# Side chains at the interface of a uracil phosphoribosyltransferase minibinder

The target is uracil phosphoribosyltransferase from Halymeniaceae.

Target sequence: MQLNIYIVSHPIIQQLSSQIMNPTLVSQNMYNESYRKLGLLMIYEVMRKWMYIQNIYIKQIDHIQTFCTLKQKESYMILTDLVDSYNFITDALNLIPGVELNHINFRQKLDKMNNCTINMNNKKQQKIIIVNLHINNDILINFLDYLTKEKHVKINQIKIICITCKHQILEKIGNKYPDLNIYTTKIL

Starting binder sequence: GPSPAERRRQQRRLFRIFIEIITLRAATGDYVYMTFPFDEGTDADAMEAELRRMLAEAKAALQ

Modelled complex:
């Protein structure tokens, strides 16, 4: 068994997570804003080790101008149930140039998912972010089974983002998918 | 060596300690990255001693 866990515990993130977990204590607008901000910050942390910068040097007559830009090395995909997570990822999509977004109904039976629009057979080393806001049951594990068995995705291509996750589910994931990296704000 | 059932009991015991450590460390406002590595070559007693030391440190940091 191996489990790789990142708890993003910055006080701002903890406050945002608390507002999301207590929706009756905040206005609908504040709740939506908290989701948007939390999604932005969580994607920021996930991308930390996948993104590379490069400097572009533009020679002028009497000086050199420097621009820092993102090195376009990898293709990125976000897999999520947009019904649940659209607020979470709305601003975060702008952080990842060329990111592909795929809507997945995680609750759908796997046989119905065979007609899913996920097409990974023709892509090199694609990096995949799965956003599943609350990991409370085996649905994510079943989806990971599908990706690895049917779509031949390697676990080192995947990072998981959630707001909360149950430790019992984490134990199952660690036993079955020891190389998987999981980012959360709270373990239940 | 230990039976598969005994190794599974050892793994669950150690995993609960690990979860407590990471939870306490997160409560101090730190960004927490931790890996729980338990395979057939892992010395469960040595790992438990290290995890309990880390737990004691995490508890002391909250005072």
């Amino acid at each position: 068994m191996q489990l790789n866990i990142y708890i993003v515990s910055h006080p701002i993130i903890q406050q945002l997570s608390s507002q999301i977990m207590n929706p009756t204590l905040v206005s609908q607008n504040m709740y939506n804003e908290s989701y948007r901000k939390l999604g932005l910050l969580m994607i920021y942390e996930v991308m930390r080790k996948w993104m590379y910068i490069q400097n572009i040097y533009i020679k002028q007559i009497d000086h050199i101008q420097t621009f820092c830009t993102l090195k376009q090395k990898e293709s990125y995909m976000i897999l999520t149930d947009l019904v649940d997570s659209y607020n979470f990822i709305t601003d975060a999509l702008n952080l990842i140039p060329g990111v592909e977004l795929n809507h997945i109904n995680f609750r759908q039976k796997l046989d119905k998912m065979n007609n899913c629009t996920i097409n990974m057979n023709n892509k090199k080393q694609q990096k995949i972010i799965i956003v599943n806001l609350h990991i409370n049951n085996d649905i994510l594990i079943n989806f990971l089974d599908y990706l690895t068995k049917e779509k031949h995705v390697k676990i080192n291509q995947i990072k998981i983002i959630c707001i909360t996750c149950k430790h019992q589910i984490l134990e199952k994931i660690g036993n079955k998918y020891p190389d998987l990296n999981i980012y959360t704000t709270k373990i239940l | 060596g230990p039976s598969p059932a005994e190794r599974r009991r050892q793994q669950r015991r150690l995993f609960r300690i690990f979860i407590e450590i990471i939870t306490l460390r997160a409560a101090t406002g730190d960004y927490v990255y931790m890996t729980f590595p338990f395979d057939e070559g892992t010395d469960a007693d040595a790992m438990e001693a290290e995890l309990r030391r880390m737990l004691a440190e995490a508890k002391a940091a909250l005072q």

The structures and binding effects described here, however plausible, are computed rather than measured.

## The first helix and the edge of the strand

Ile19, on the binder's first helix, rests against the target's His167 and Ile187. If we swap in Ile19→His, does the binder hold on any differently? Yes, its predicted hold is far weaker, and the starting sequence remains the working design. The mutant cannot be placed reliably on the target, so it has no contacts to interpret. A polar ring is probably a poor substitute for a hydrocarbon side chain in this spot.

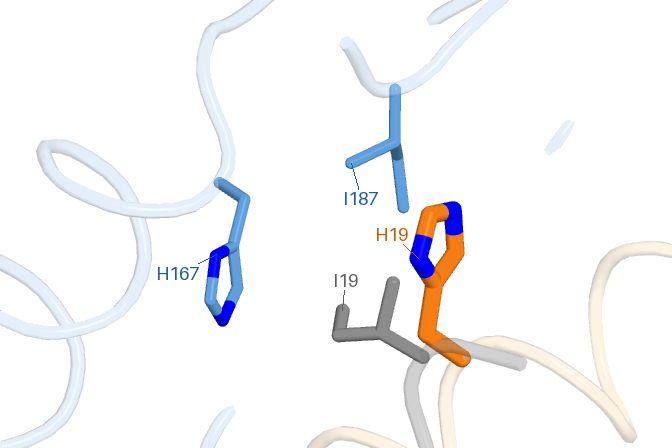
Ile19→His, with the old side chain in gray, the new one in orange and the target's His167 and Ile187 in blue. Dashes in these pictures mark polar contacts in a single prediction; the discussion ignores those that don't recur across predictions.

Val32, in the binder's first strand, shares a backbone hydrogen bond with the target's Ile7. What does Val32→Tyr do to affinity? The prediction shows no discernible effect, so valine stays. Tyrosine makes the same bond, which suggests that the main chain matters more here than the size of the side chain.

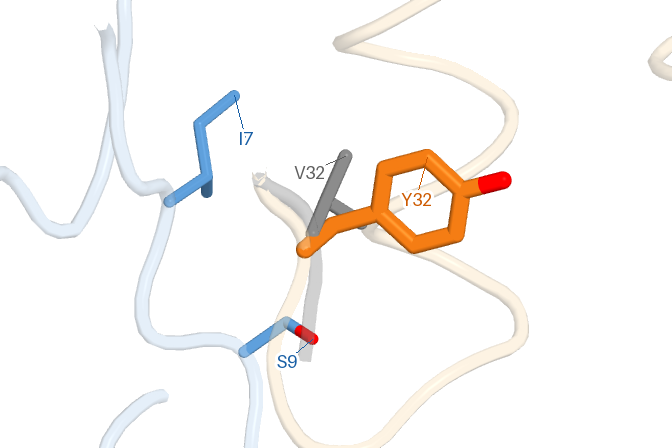
Val32→Tyr beside the target's Ile7 and Ser9.

Would Ile19→Leu, at the binder position facing the target's His167 and Ile187, outcompete the working design? Plausibly not: the two are predicted to be evenly matched, and isoleucine is kept. Leucine reaches both target residues, although the binder's Phe15 loses touch with the target's Leu170. Taken with the histidine mutant, this suggests that position 19 needs hydrophobic character but allows some freedom in branching.

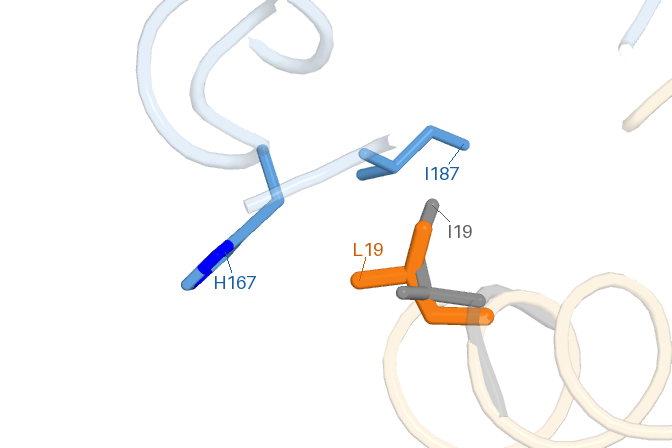
Ile19→Leu with the target's His167 and Ile187.

In the loop between helix and strand, the binder's Asp30 uses its backbone to hydrogen-bond with the target's Ser9. Does Asp30→Glu change the binder's grip? Not really; the modelled hold is much as before, and aspartate stays. Glutamate keeps both the bond and the negative charge, and its extra length seems to add nothing.

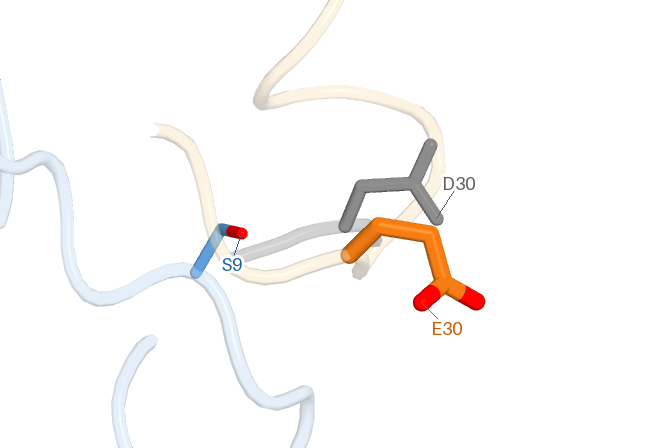
Asp30→Glu next to the target's Ser9.

At the far end of the binder's strand, Phe38 pairs backbone to backbone with the target's Met1. How does Phe38→Tyr affect affinity? Computed affinity is about the same, so the mutation is set aside. The pairing survives, and the added hydroxyl apparently neither helps nor gets in the way.

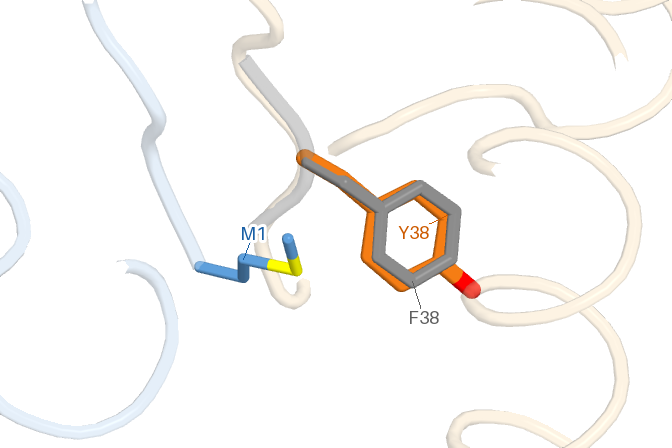
Phe38→Tyr near the target's Met1.

Phe38→Gly removes the side chain from that same backbone partner of the target's Met1. Would this mutant outcompete the working design? No, it is predicted to lose, and phenylalanine stays. No dependable bound arrangement emerges, so contacts cannot supply the reason. Since either aromatic residue serves, the ring may help to steady the end of the strand, which flexible glycine would let fray.

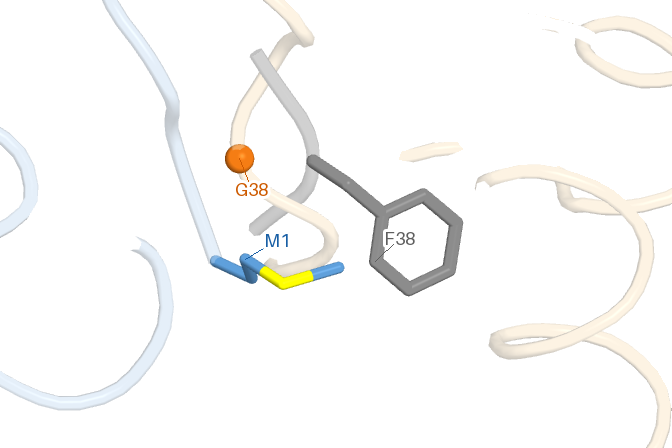
Phe38→Gly near the target's Met1.

## The helix flank and the connecting loop

Arg12, on the binder's helix, only grazes the target's Glu171. With Arg12→Ala swapped in, does the binder hold on any differently? Not really, by the prediction, so the working design is unchanged. Alanine also makes only glancing contact with Glu171, suggesting that the long, charged arginine contributes little in this design.

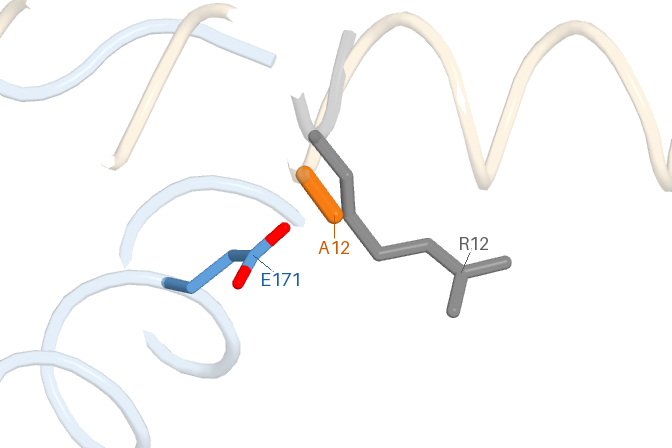
Arg12→Ala opposite the target's Glu171.

The binder's loop residue Tyr31 lies against the target's Tyr6, Val8 and Glu45, and its backbone hydrogen-bonds to the target's Ser9. What is the effect of Tyr31→Asn on affinity? Predicted affinity rises greatly, and this mutant becomes the working design.

Asparagine still touches Tyr6 and Val8, and it forms hydrogen bonds with Glu45 and the backbone of Ser9. Nearby, the binder's Tyr33 gains contact with the target's Ile5. A compact amide can both donate and accept hydrogen bonds, which probably suits this partly polar site better than a bulky ring does.

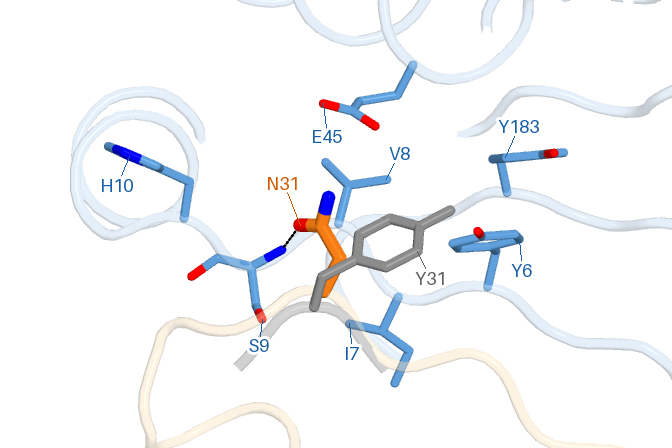
Tyr31→Asn among target residues including Tyr6, Val8, Ser9 and Glu45.

Next door, the binder's Asp30 has its backbone bond to the target's Ser9. Would Asp30→Pro outcompete the working design, which now carries Asn31? No, it is expected to lose, and it is dropped. Proline hardly reaches Ser9, and the binder's Gln11 loses a hydrogen bond to the target's Glu171. The backbones of binder residues Gly29 and Asn31 pick up bonds to Ser9, seemingly without making up the difference. Unlike aspartate or glutamate, proline lacks a backbone NH and restricts the chain's angles, so it may force a less suitable loop shape.

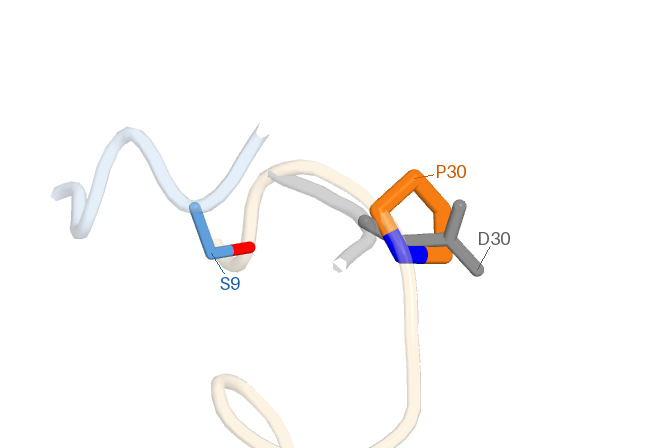
Asp30→Pro next to the target's Ser9.

The binder's Asn31 touches the target's Tyr6 and Val8 and bonds to its Glu45 and Ser9. If we swap in Asn31→Asp, does the hold change? Yes, the modelled hold weakens, so asparagine stays. Aspartate keeps the packing and the Ser9 bond, and even adds a hydrogen bond to Tyr6, but it puts a negative charge close to Glu45. The two side chains are nearly identical in shape, so the likely cause is the exchange of a hydrogen bond donor for a repelling charge.

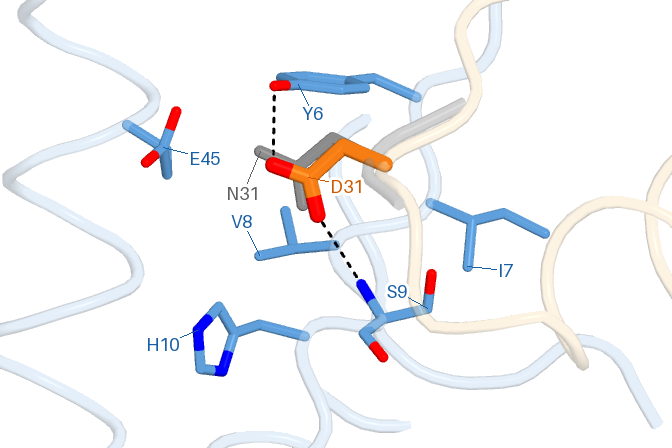
Asn31→Asp among target residues including Tyr6, Val8, Ser9 and Glu45.

In the current working design, the binder's Arg12 forms a salt bridge with the target's Glu171. What does Arg12→His do to affinity? Computed affinity increases, and His12 joins Asn31 in the working design. Histidine replaces the salt bridge with a hydrogen bond to the same glutamate, which alone does not explain the gain. One possibility is that a shorter side chain gives up less freedom of movement when it engages its partner.

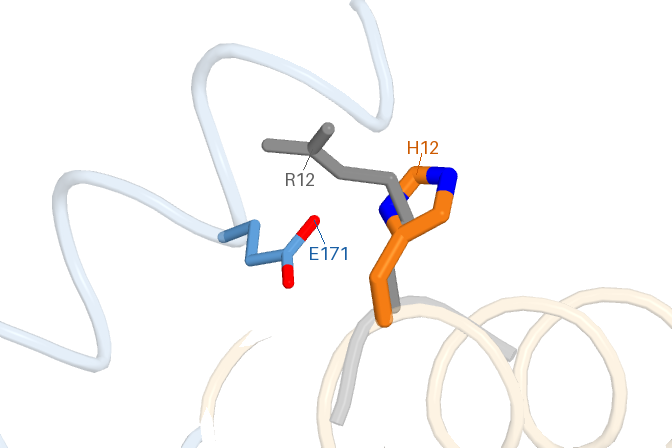
Arg12→His opposite the target's Glu171.

Near the end of the binder's helix, Ala27 is only just within reach of the target's Gln14. Would Ala27→Met outcompete the working design? Plausibly not; they look level in the prediction, and alanine is kept. Methionine makes no more than the same marginal contact, so its added length appears to find nothing to settle against.

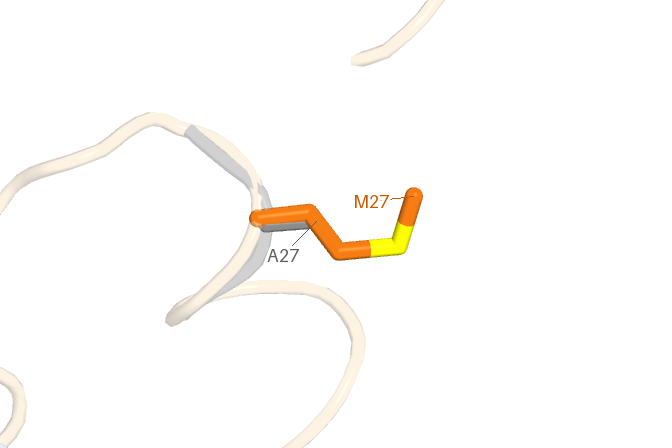
Ala27→Met, with no target residue close enough to be drawn.

## The middle of the strand, the loop and the helix face

Thr35, in the binder's strand, sits against the target's Gln2 and hydrogen-bonds to its Asn4. Does the binder hold on differently with Thr35→Gly? Yes, it is predicted to hold far less well, and threonine stays. Glycine loses both interactions and merely brushes the target's Leu3 and Asn4. The cost is probably twofold, since the mutation also replaces a β-branched residue, well suited to strands, with the most flexible one.

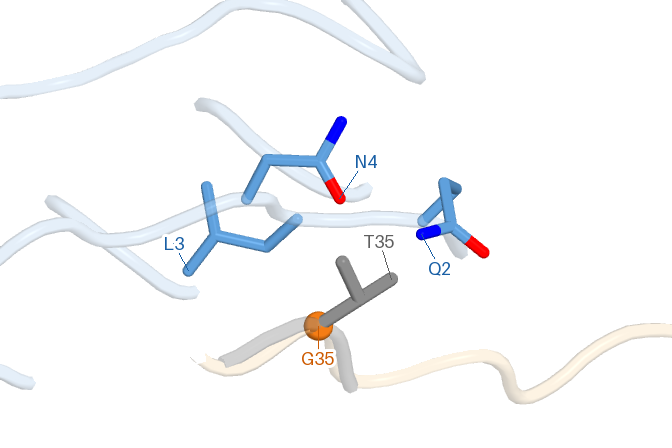
Thr35→Gly across from the target's Gln2, Leu3 and Asn4.

On the binder's helix, Arg16 leans on the target's His167. How does Arg16→Met affect affinity? Predicted affinity increases, so Met16 is carried forward with His12 and Asn31. Methionine keeps the His167 contact, while the binder's Gln11 loses a hydrogen bond to the target's Glu171, so the contacts offer no clear explanation. Perhaps this position mainly provides nonpolar packing, which methionine can supply without drawing a charged group away from water.

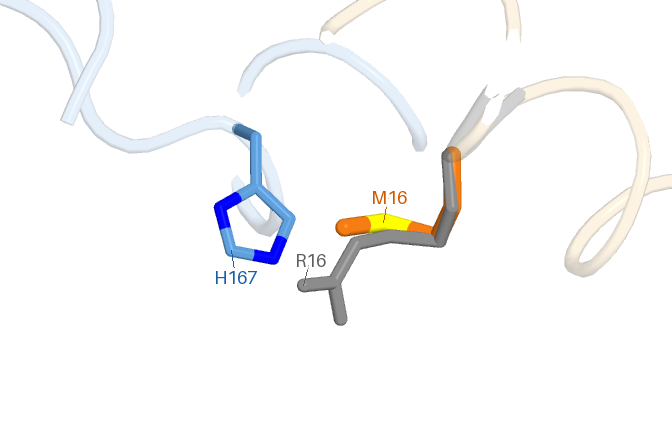
Arg16→Met beside the target's His167.

The binder's strand residue Tyr33 spans the target's Asn4 and Tyr6. Would Tyr33→Leu win the target from the working design? No, it is predicted to lose, and tyrosine is retained. Leucine touches Tyr6 but no longer Asn4. Elsewhere, the backbone of the binder's Ala26 gains a bond to the target's Gln14, and the binder's Asn31 regains contact with Tyr6, apparently without compensating. A broad, flat ring likely covers this stretch of target strand better than leucine can.

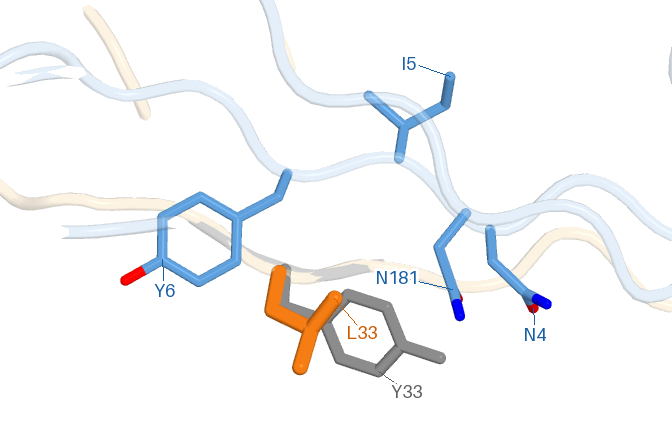
Tyr33→Leu with the target's Asn4, Ile5, Tyr6 and Asn181.

In the binder's loop, Gly29 shares a backbone hydrogen bond with the target's His10. If we swap in Gly29→Leu, is the grip any different? Not really; the computed hold is about the same, and glycine stays. Leucine settles against the target's His10, Pro11 and Gln14, but the His10 bond disappears, as does the one from the binder's Asp30 to the target's Ser9. The new packing and the lost bonds may roughly cancel.

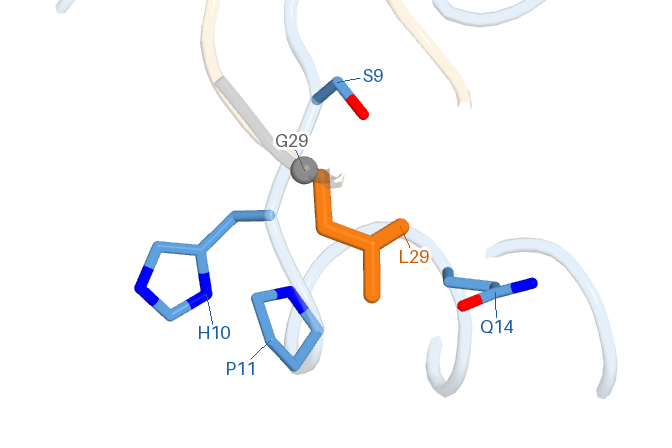
Gly29→Leu with the target's Ser9, His10, Pro11 and Gln14.

Phe15, on the binder's helix, nestles among the target's Met1, Leu3, His167, Leu170 and Glu171. What does Phe15→Ile do to affinity? Predicted affinity falls sharply, so phenylalanine stays. Isoleucine keeps Met1, Leu3 and Glu171 but misses His167 and Leu170, and the binder's Phe18 comes away from the target's Ile5. Binder residues Asn31, Tyr33 and Phe36 gain packing against the target's Tyr6, Ile5 and Leu3, respectively. Even so, hydrophobicity alone seems insufficient at position 15, where it probably takes the ring's reach to bridge the target's strand and helix.

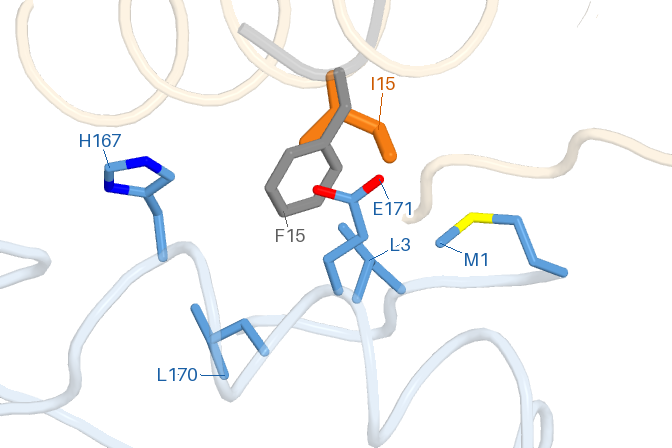
Phe15→Ile among the target's Met1, Leu3, His167, Leu170 and Glu171.

## The interface as a whole

The best design in the series combines Arg12→His, Arg16→Met and Tyr31→Asn, and is predicted to bind far better than the start.

Its sequence: GPSPAERRRQQHRLFMIFIEIITLRAATGDNVYMTFPFDEGTDADAMEAELRRMLAEAKAALQ

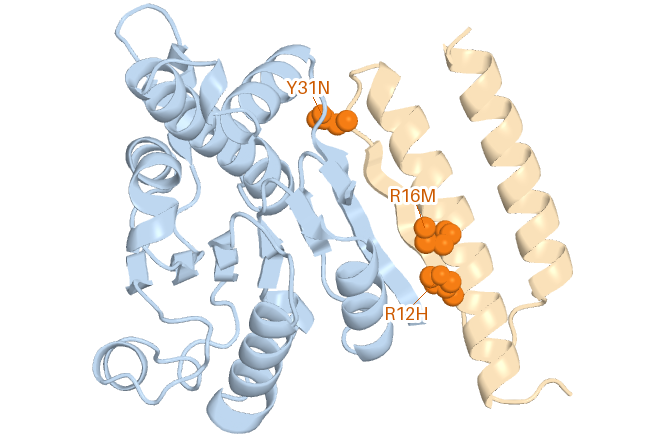
The whole final complex, with the target in pale blue, the binder in pale orange and the side chains that differ from the start as orange spheres.

The predictions favor a binder that lays a strand alongside the target's first strand, with binder residues 32, 34, 36 and 38 bonding through the backbone to the target's Ile7, Ile5, Leu3 and Met1. Side chains still matter along this stretch of the binder: tyrosine is preferred to leucine at 33, threonine serves well at 35, and either phenylalanine or tyrosine suits 38. Glycine is disfavored at 38 and strongly so at 35.

On the binder's helix, they favor an aromatic ring at 15 and an aliphatic side chain, isoleucine or leucine, at 19. Isoleucine at 15 and histidine at 19 both carry large predicted costs. Beside these anchors, histidine at 12 and methionine at 16 are each preferred to arginine.

In the binder's loop, they favor a small, neutral hydrogen-bonding residue at 31, where asparagine gives the largest predicted gain. They disfavor a negative charge there, close to the target's Glu45, and a proline at binder position 30. Extra bulk at binder positions 27, 29 or 32 brings no predicted benefit.